# Side-chain replacements in a minibinder against Pichia kudriavzevii RPAP2

A helical phenylalanine, next to a methionine, is the only aromatic residue of the site examined here on the Pichia kudriavzevii homolog of RNA polymerase II subunit B1 CTD phosphatase RPAP2. The binder was a 68-residue miniprotein. All structures and outcomes were computed, and none was measured.

Target sequence: MTTVTVDDFKRLIHPLETHPLLTPKEANNLTYQIIELLMDKPCTSQLLQLLARYLTPQAYDALVEERIINHHCGYPLCPYSSSSIHDGEVNTVAKRLNMRAYYKTRYCSKRHYQCSEVFKRQLNSDALFMRVDLDREWFTEGSIENGIVLLEEEEGVVKSLNGLTID

Starting binder: PSELEILEAIARILKARLKAQYPEIMRTVPSPKRQMDLLEEAAEAFKKIIILVRKAEEEERRRRRRRQ

Computed backbone of the complex, before any changes:
Amino acid sequence: MTTVTVDDFKRLIHPLETHPLLTPKEANNLTYQIIELLMDKPCTSQLLQLLARYLTPQAYDALVEERIINHHCGYPLCPYSSSSIHDGEVNTVAKRLNMRAYYKTRYCSKRHYQCSEVFKRQLNSDALFMRVDLDREWFTEGSIENGIVLLEEEEGVVKSLNGLTID
Amino acid sequence: PSELEILEAIARILKARLKAQYPEIMRTVPSPKRQMDLLEEAAEAFKKIIILVRKAEEEERRRRRRRQ
Repeated sequence: MTTVTVDDFKRLIHPLETHPLLTPKEANNLTYQIIELLMDKPCTSQLLQLLARYLTPQAYDALVEERIINHHCGYPLCPYSSSSIHDGEVNTVAKRLNMRAYYKTRYCSKRHYQCSEVFKRQLNSDALFMRVDLDREWFTEGSIENGIVLLEEEEGVVKSLNGLTID
Repeated sequence: PSELEILEAIARILKARLKAQYPEIMRTVPSPKRQMDLLEEAAEAFKKIIILVRKAEEEERRRRRRRQ
């Protein structure tokens, strides 16, 4: 019902912002807190983009699984919930072929499965306690390359560039 | 090379070492508590060098501002 915002998350991490690195214990706890925050609620696109700083692909998979267990679309921006979304047997062949059988019980639509995979592919695989940027402001310390581009945003850019040659 | 350049090189080496240690600790140590303790120990040198890098970066930034 309530959409989780950047402000909600910032209250969560405020005690951790005093040091340039998280300890392994702090990193583990933060991962659990992110999952608990989002397992049964959607978040804003701004928050999802910020969370890329605090998620590994493995932690993101854990979040998606917890959302599915709670009968929510695996994609964290999505408010959809239904008993048709549930933790069931995973068909690894269907997953490799992007077949409807794989995503139908995990996401509300093929689009949200694709959005989720595009987000996940951009995540840094380094464990959180190895990340050195966590105490820096998202928008004031990074280059243009610090931002995560969601599929929704990428589709807009591609449409604008239709017919152009890109060197 | 500058002090910052030296510290950054050490940080890269210590990060590489920690990246090699992490999966081995998770694979070979059966207790979650002991895994965490060993990771804390393994991460200590990396934590210290990053603190030094950050101090060197800030001091260099302050010197540039004072010159302007």

The target presented F129 and M130 alongside a largely nonpolar stretch from P20 to P24, with the acidic D126, D133 and D135 nearby. Binder helix 1 met the region from D126 to M130, while helix 2 ran from P24 and K25 toward D135. Each round replaced binder residues in the best design so far, termed the reference.

## Round 1: A43F/K48A

In helix 2, A43 touched only target P24, and K48 had no steady contact. This binder was predicted to bind much more strongly than the starting design and became the reference.

F43 packed against target L21, L22, T23, P24 and F129, while A48 made no steady contact and binder I50 lost target P20. The ring probably filled a nonpolar space that alanine had left open, although the two replacements were not tested separately.

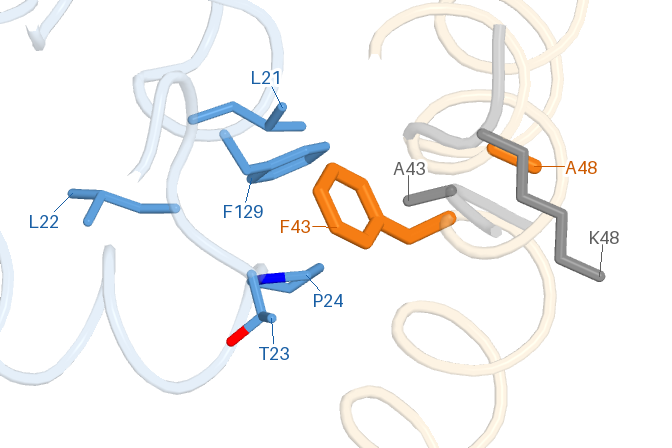
A43F/K48A with target L21 to P24 and F129, showing old side chains in gray, new ones in orange and target residues in blue. In every panel, a dashed line is a polar contact in that particular model; the description keeps to bonds found in a majority of the models.

## Round 2: L18I/L39R/F43M/F46S

L18 lay against target F129 and M130, L39 against P24 and F129, F43 against L21 to P24 and F129, and F46 against L21, M130 and V132. Predicted affinity was severely compromised.

No reliable complex was modelled. Removing two rings and introducing a charge probably disrupted the hydrophobic center of the interface.

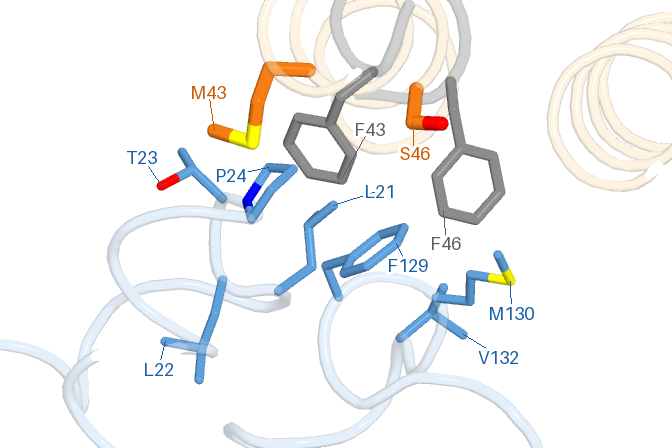
F43M/F46S overlaid on the earlier pose, with target L21 to P24, F129, M130 and V132.

## Round 3: L18F/E40K/F43L/F46M

L18, F43 and F46 covered the target's nonpolar patch, while E40 packed on target P24 and hydrogen-bonded to the K25 backbone. The variant was predicted to be a far worse binder than the reference.

Its placement was uncertain. Hydrophobic character alone was apparently insufficient, though a lysine at 40 also could not accept the backbone hydrogen bond.

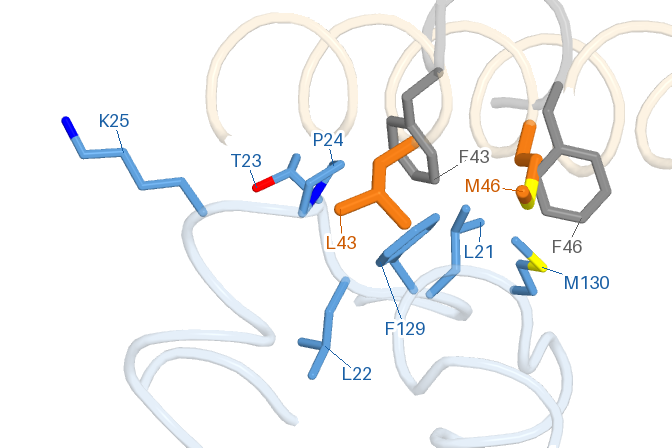
F43L/F46M overlaid on the earlier pose, with target L21 to K25, F129 and M130.

## Round 4: L18A/K19Q/L39Y/E40T

L18 and L39 both touched target F129, K19 formed a salt bridge with D126 and packed on M130, and E40 engaged P24 and K25. This binder was expected to bind much more weakly than the reference.

No dependable pose emerged. Reduced packing at 18 and the missing charge at 19 were plausible causes, but could not be separated from the helix 2 changes.

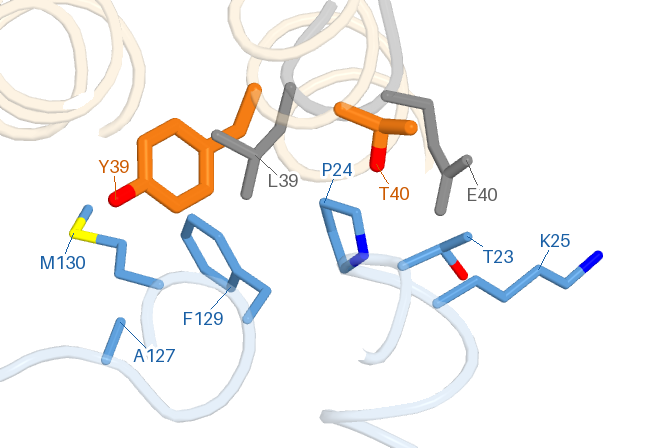
E40T/L39Y overlaid on the earlier pose, with target T23 to K25, A127, F129 and M130.

## Round 5: L39F/R54H

L39 rested on target P24 and F129. R54 packed on P20, hydrogen-bonded to the V132 backbone and formed salt bridges with D133 and D135. Computed affinity fell sharply.

F39 retained the leucine's partners, whereas H54 kept only P20. Histidine is shorter than arginine and mostly uncharged, so the lost polar contacts were the likelier cause.

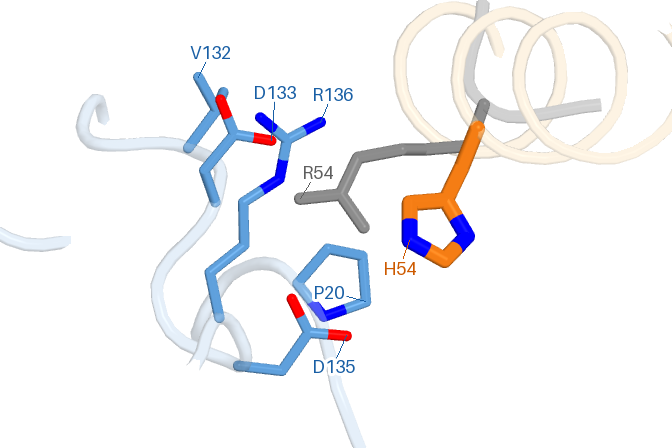
R54H with target P20, V132, D133, D135 and R136.

## Round 6: L39F/F46M/K47I/R54A

L39 and F46 sat on the nonpolar patch, K47 grazed target L21, and R54 reached D133 and D135. The variant was modelled as a much poorer binder than the reference.

It could not be positioned with confidence. Alanine cannot form the arginine's salt bridges, and losing the ring at 46 may have added to the cost.

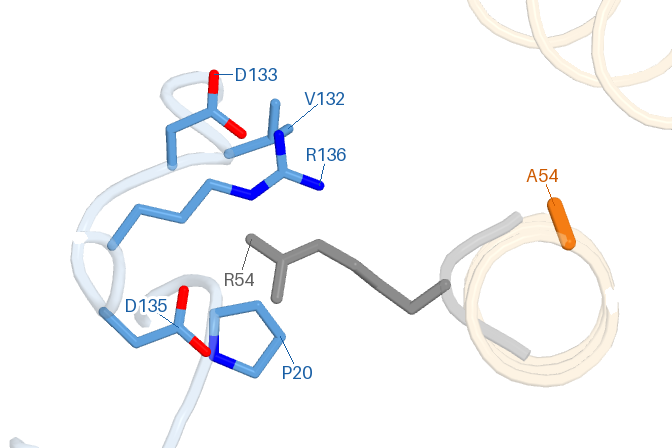
R54A overlaid on the earlier pose, with target P20, V132, D133, D135 and R136.

## Round 7: E8K/R12K/I13E/I51E

E8, R12 and I13 in helix 1 and I51 in helix 2 had no steady contact with the target. This binder was predicted to bind more strongly than the reference and took its place, with A43F/K48A retained.

The new side chains also stayed clear of the target, although binder E40 gained packing on target K25. The contacts did not readily explain the gain. Exchanging isoleucines for glutamates may have suited the binder's exposed surface.

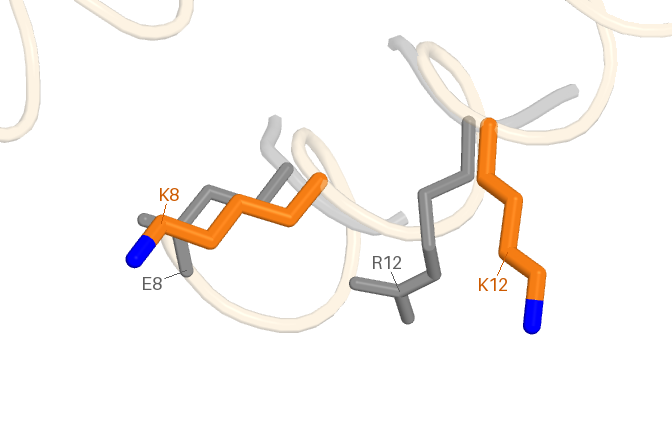
E8K/R12K, with no target residue near enough to be drawn.

## Round 8: E3L/Y22N/F43H/A45I

E3 and A45 lacked steady contacts, Y22 packed on target A127, F129 and M130, and F43 spanned L21 to P24 and F129. Predicted affinity was strongly impaired.

The binding mode was unresolved. Both aromatic neighbors of target F129 had become smaller and more polar, which probably suited that surface poorly.

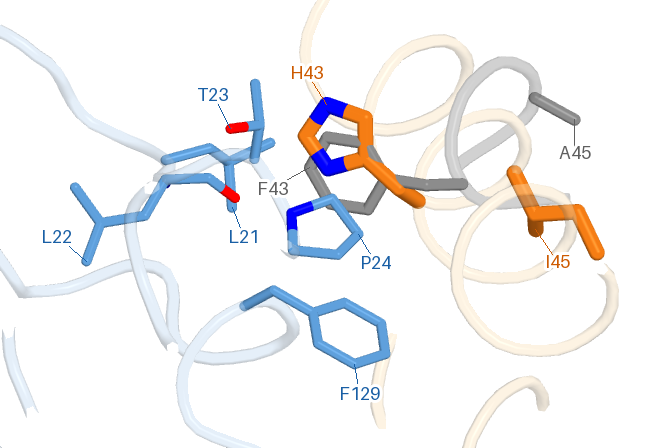
F43H/A45I with target L21 to P24 and F129.

## Round 9: E40R/F43T

E40 packed on target P24 and K25 and hydrogen-bonded to the K25 backbone, one helical turn from F43 and its contacts with L21 to P24 and F129. The variant was computed to be a far worse binder than the reference.

No trustworthy pose was obtained. Threonine presumably covered less surface than the ring, and arginine brought a positive charge toward target K25.

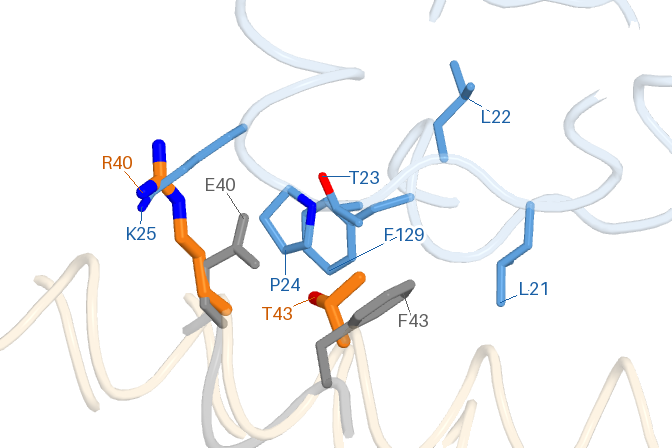
F43T/E40R overlaid on the earlier pose, with target L21 to K25 and F129.

## Round 10: K15Q/L18M

In helix 1, K15 formed a salt bridge with target D126, and L18 packed on F129 and M130. This binder was predicted to bind more weakly than the reference.

Q15 hydrogen-bonded to the M130 backbone instead, M18 touched only M130, and binder Y22 lost target A127. The new hydrogen bond apparently did not make up for the salt bridge and packing given up.

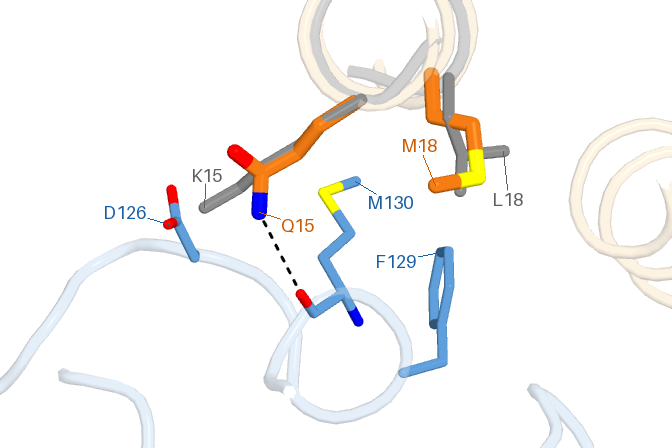
L18M/K15Q with target D126, F129 and M130.

## Round 11: L18M/L39F/F43W/R54Y

L18 and F43 both touched target F129, L39 rested on P24, and R54 contacted P20, D133 and D135. Modelled affinity dropped steeply.

The prediction gave no convincing complex. The larger rings at 39 and 43 may have crowded target P24, while tyrosine offered no positive charge to the aspartates.

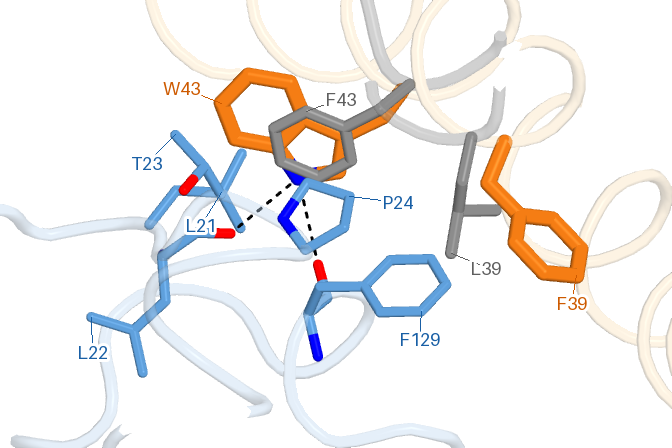
F43W/L39F with target L21 to P24 and F129.

## Round 12: D37E/E40R

In helix 2, D37 only brushed target K25, whereas E40 packed on P24 and K25 and bonded to the K25 backbone. The variant was expected to be a much poorer binder than the reference.

Neither E37 nor R40 held a steady contact, and binder M36 lost target K25 and N28. Arginine cannot accept a hydrogen bond from a backbone amide and may have been repelled by K25, plausibly loosening this end of the interface.

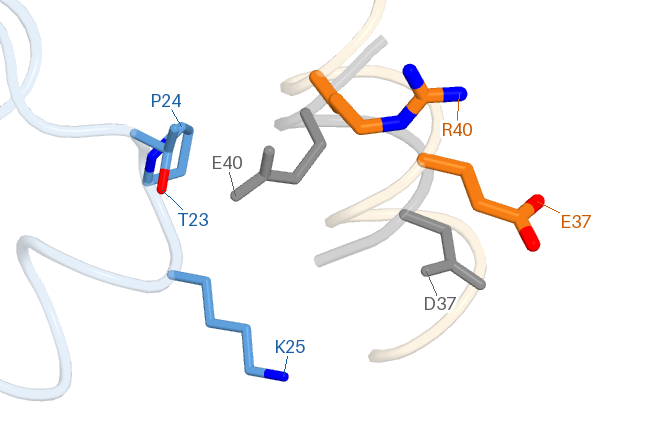
E40R/D37E with target T23, P24 and K25.

## Round 13: L18N/E40K/F43R/F46N

L18, F43 and F46 together covered target L21, F129 and M130, and E40 engaged the K25 backbone. This binder was predicted to bind far more weakly than the reference.

Its position on the target was undetermined. Polar and charged groups are costly to bury against hydrophobic residues, which probably contributed.

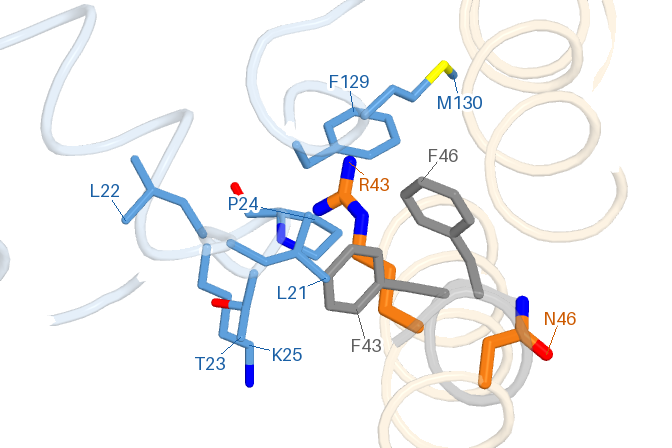
F43R/F46N overlaid on the earlier pose, with target L21 to K25, F129 and M130.

## Round 14: K15L/L18N

K15 paired with target D126, and L18 lay against F129 and M130. Predicted affinity was greatly reduced.

No reliable pose was found, although helix 2 was unchanged. The likely problem was a double mismatch, with a nonpolar group where a charge had met aspartate and an amide where leucine had met hydrophobic residues.

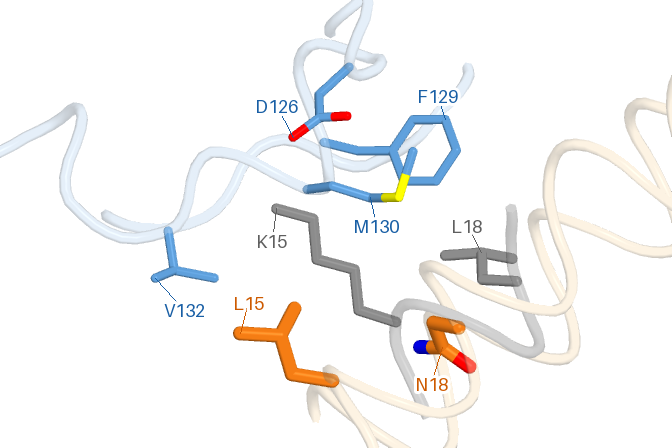
K15L/L18N with target D126, F129, M130 and V132.

## Round 15: K19L/F43L

K19 formed a salt bridge with target D126 and packed on M130, while F43 contacted L21 to P24 and F129. The variant was modelled as a far worse binder than the reference.

The arrangement of the complex was uncertain. Leucine could supply neither the charge at 19 nor the broad, flat surface at 43, and either loss may have mattered.

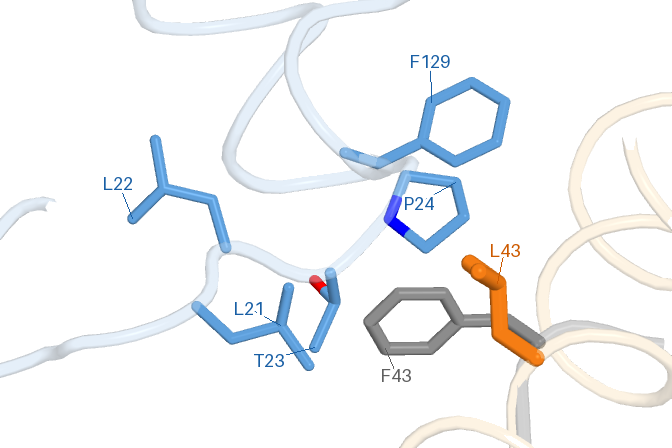
F43L overlaid on the earlier pose, with target L21 to P24 and F129.

## Round 16: E40S/F43Y

E40 contacted target P24 and K25, including the K25 backbone, and F43 lay between the L21 to P24 stretch and F129. This binder was computed to bind much more weakly than the reference.

Y43 kept the phenylalanine's partners and added a hydrogen bond to the L22 backbone. S40 barely reached P24, and binder M36 lost target N28. Serine was probably too short to replace glutamate, though a penalty for burying the tyrosine hydroxyl could not be excluded.

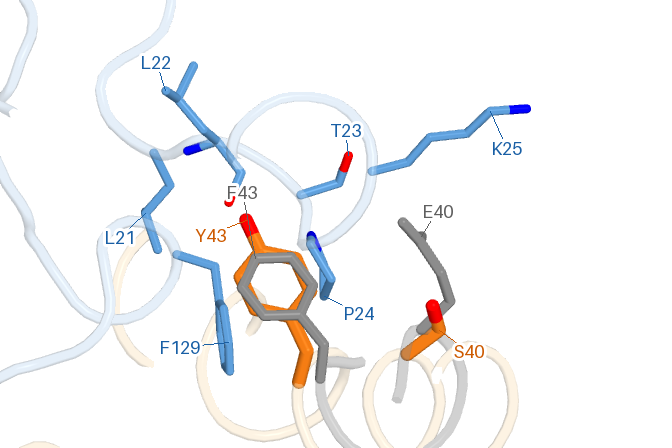
F43Y/E40S with target L21 to K25 and F129.

## Round 17: K15W/L18Q/F43L/R54Y

K15 paired with target D126 and R54 with D133 and D135, while L18 and F43 packed on F129. Expected affinity was heavily compromised.

No credible pose resulted. Losing these salt bridges together with central packing probably weakened the interface throughout.

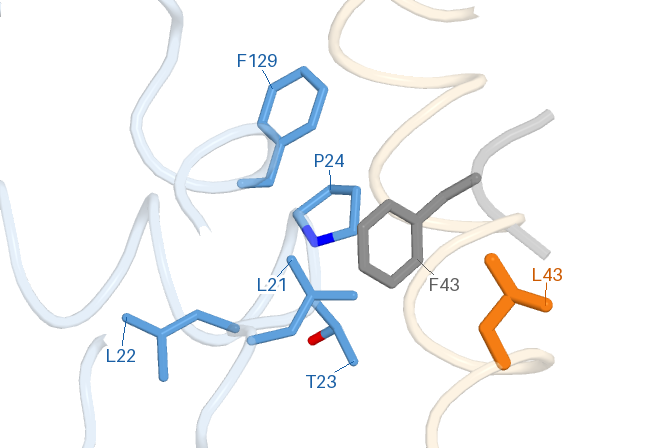
F43L overlaid on the earlier pose, with target L21 to P24 and F129.

## Round 18: L39I/F46W

L39 touched target P24, and F46 touched L21, M130 and V132. The variant was predicted to be a much worse binder than the reference.

I39 reached P24 and F129, and W46 kept the phenylalanine's partners. However, binder Y22 lost target A127, and M36 lost K25 and N28. The bulkier ring or the β-branched isoleucine may have shifted the helices.

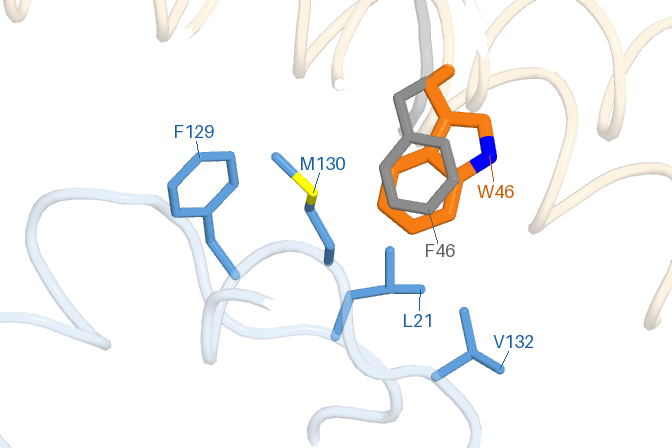
F46W with target L21, F129, M130 and V132.

## Round 19: K15M/R54T

K15 formed a salt bridge with target D126, and R54 contacted P20, D133 and D135. This binder was expected to bind far more weakly than the reference.

M15 packed on M130, T54 had no steady contact, and binder E40 gained a hydrogen bond to target T23. Binder L18 and F46 lost target M130, and I50 lost V132. The salt bridges may therefore have helped to seat the hydrophobic center.

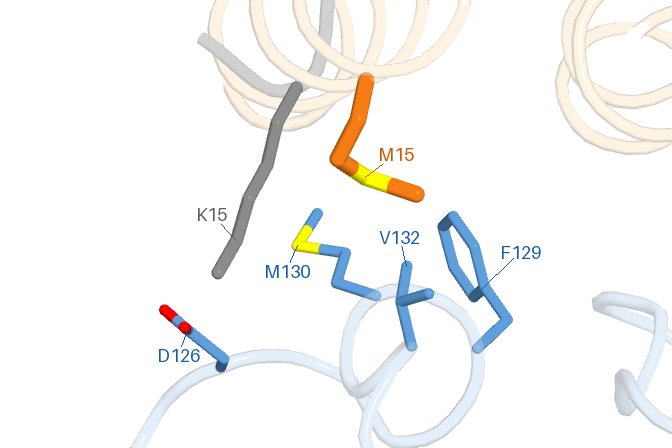
K15M with target D126, F129, M130 and V132.

## Final design

The best design was that of round 7, E8K/R12K/I13E/A43F/K48A/I51E. It had a confidently modelled interface and was predicted to bind far more strongly than the starting design.

Final binder: PSELEILKAIAKELKARLKAQYPEIMRTVPSPKRQMDLLEEAFEAFKAIIELVRKAEEEERRRRRRRQ

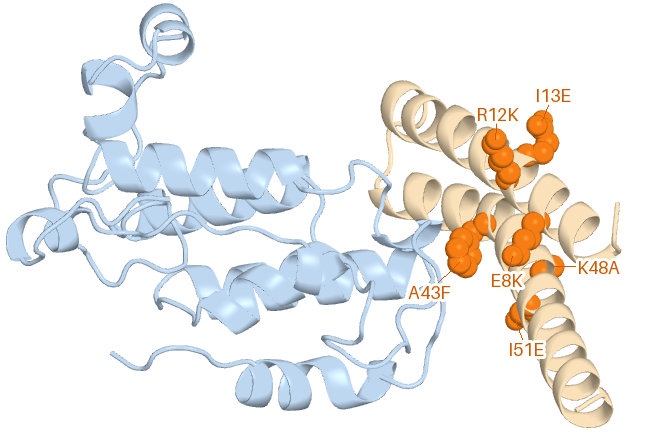
The final complex, with the target in pale blue, the binder in pale orange and side chains that differ from the start as orange spheres.

## Side chains favored by the target

The predictions favored a close-fitting hydrophobic center. Binder F43 covered target L21 to P24 and F129, F46 covered L21, M130 and V132, and L18 and Y22 lay against F129 and M130. M36, L39, K47 and I50 extended the packing.

Around this center, they favored long, charged side chains: lysines at binder 15 and 19 for target D126, arginine at 54 for D133 and D135, and glutamate at 40 for the K25 backbone. Polar replacements away from the interface were favored as a group, for reasons that remained unclear.

The predictions argued against polar or small residues in the center, tryptophan at 43 or 46, a positive or short side chain at 40, and loss of the positive charges facing the aspartates. Every round combined several replacements, so these preferences remain inferences rather than isolated effects.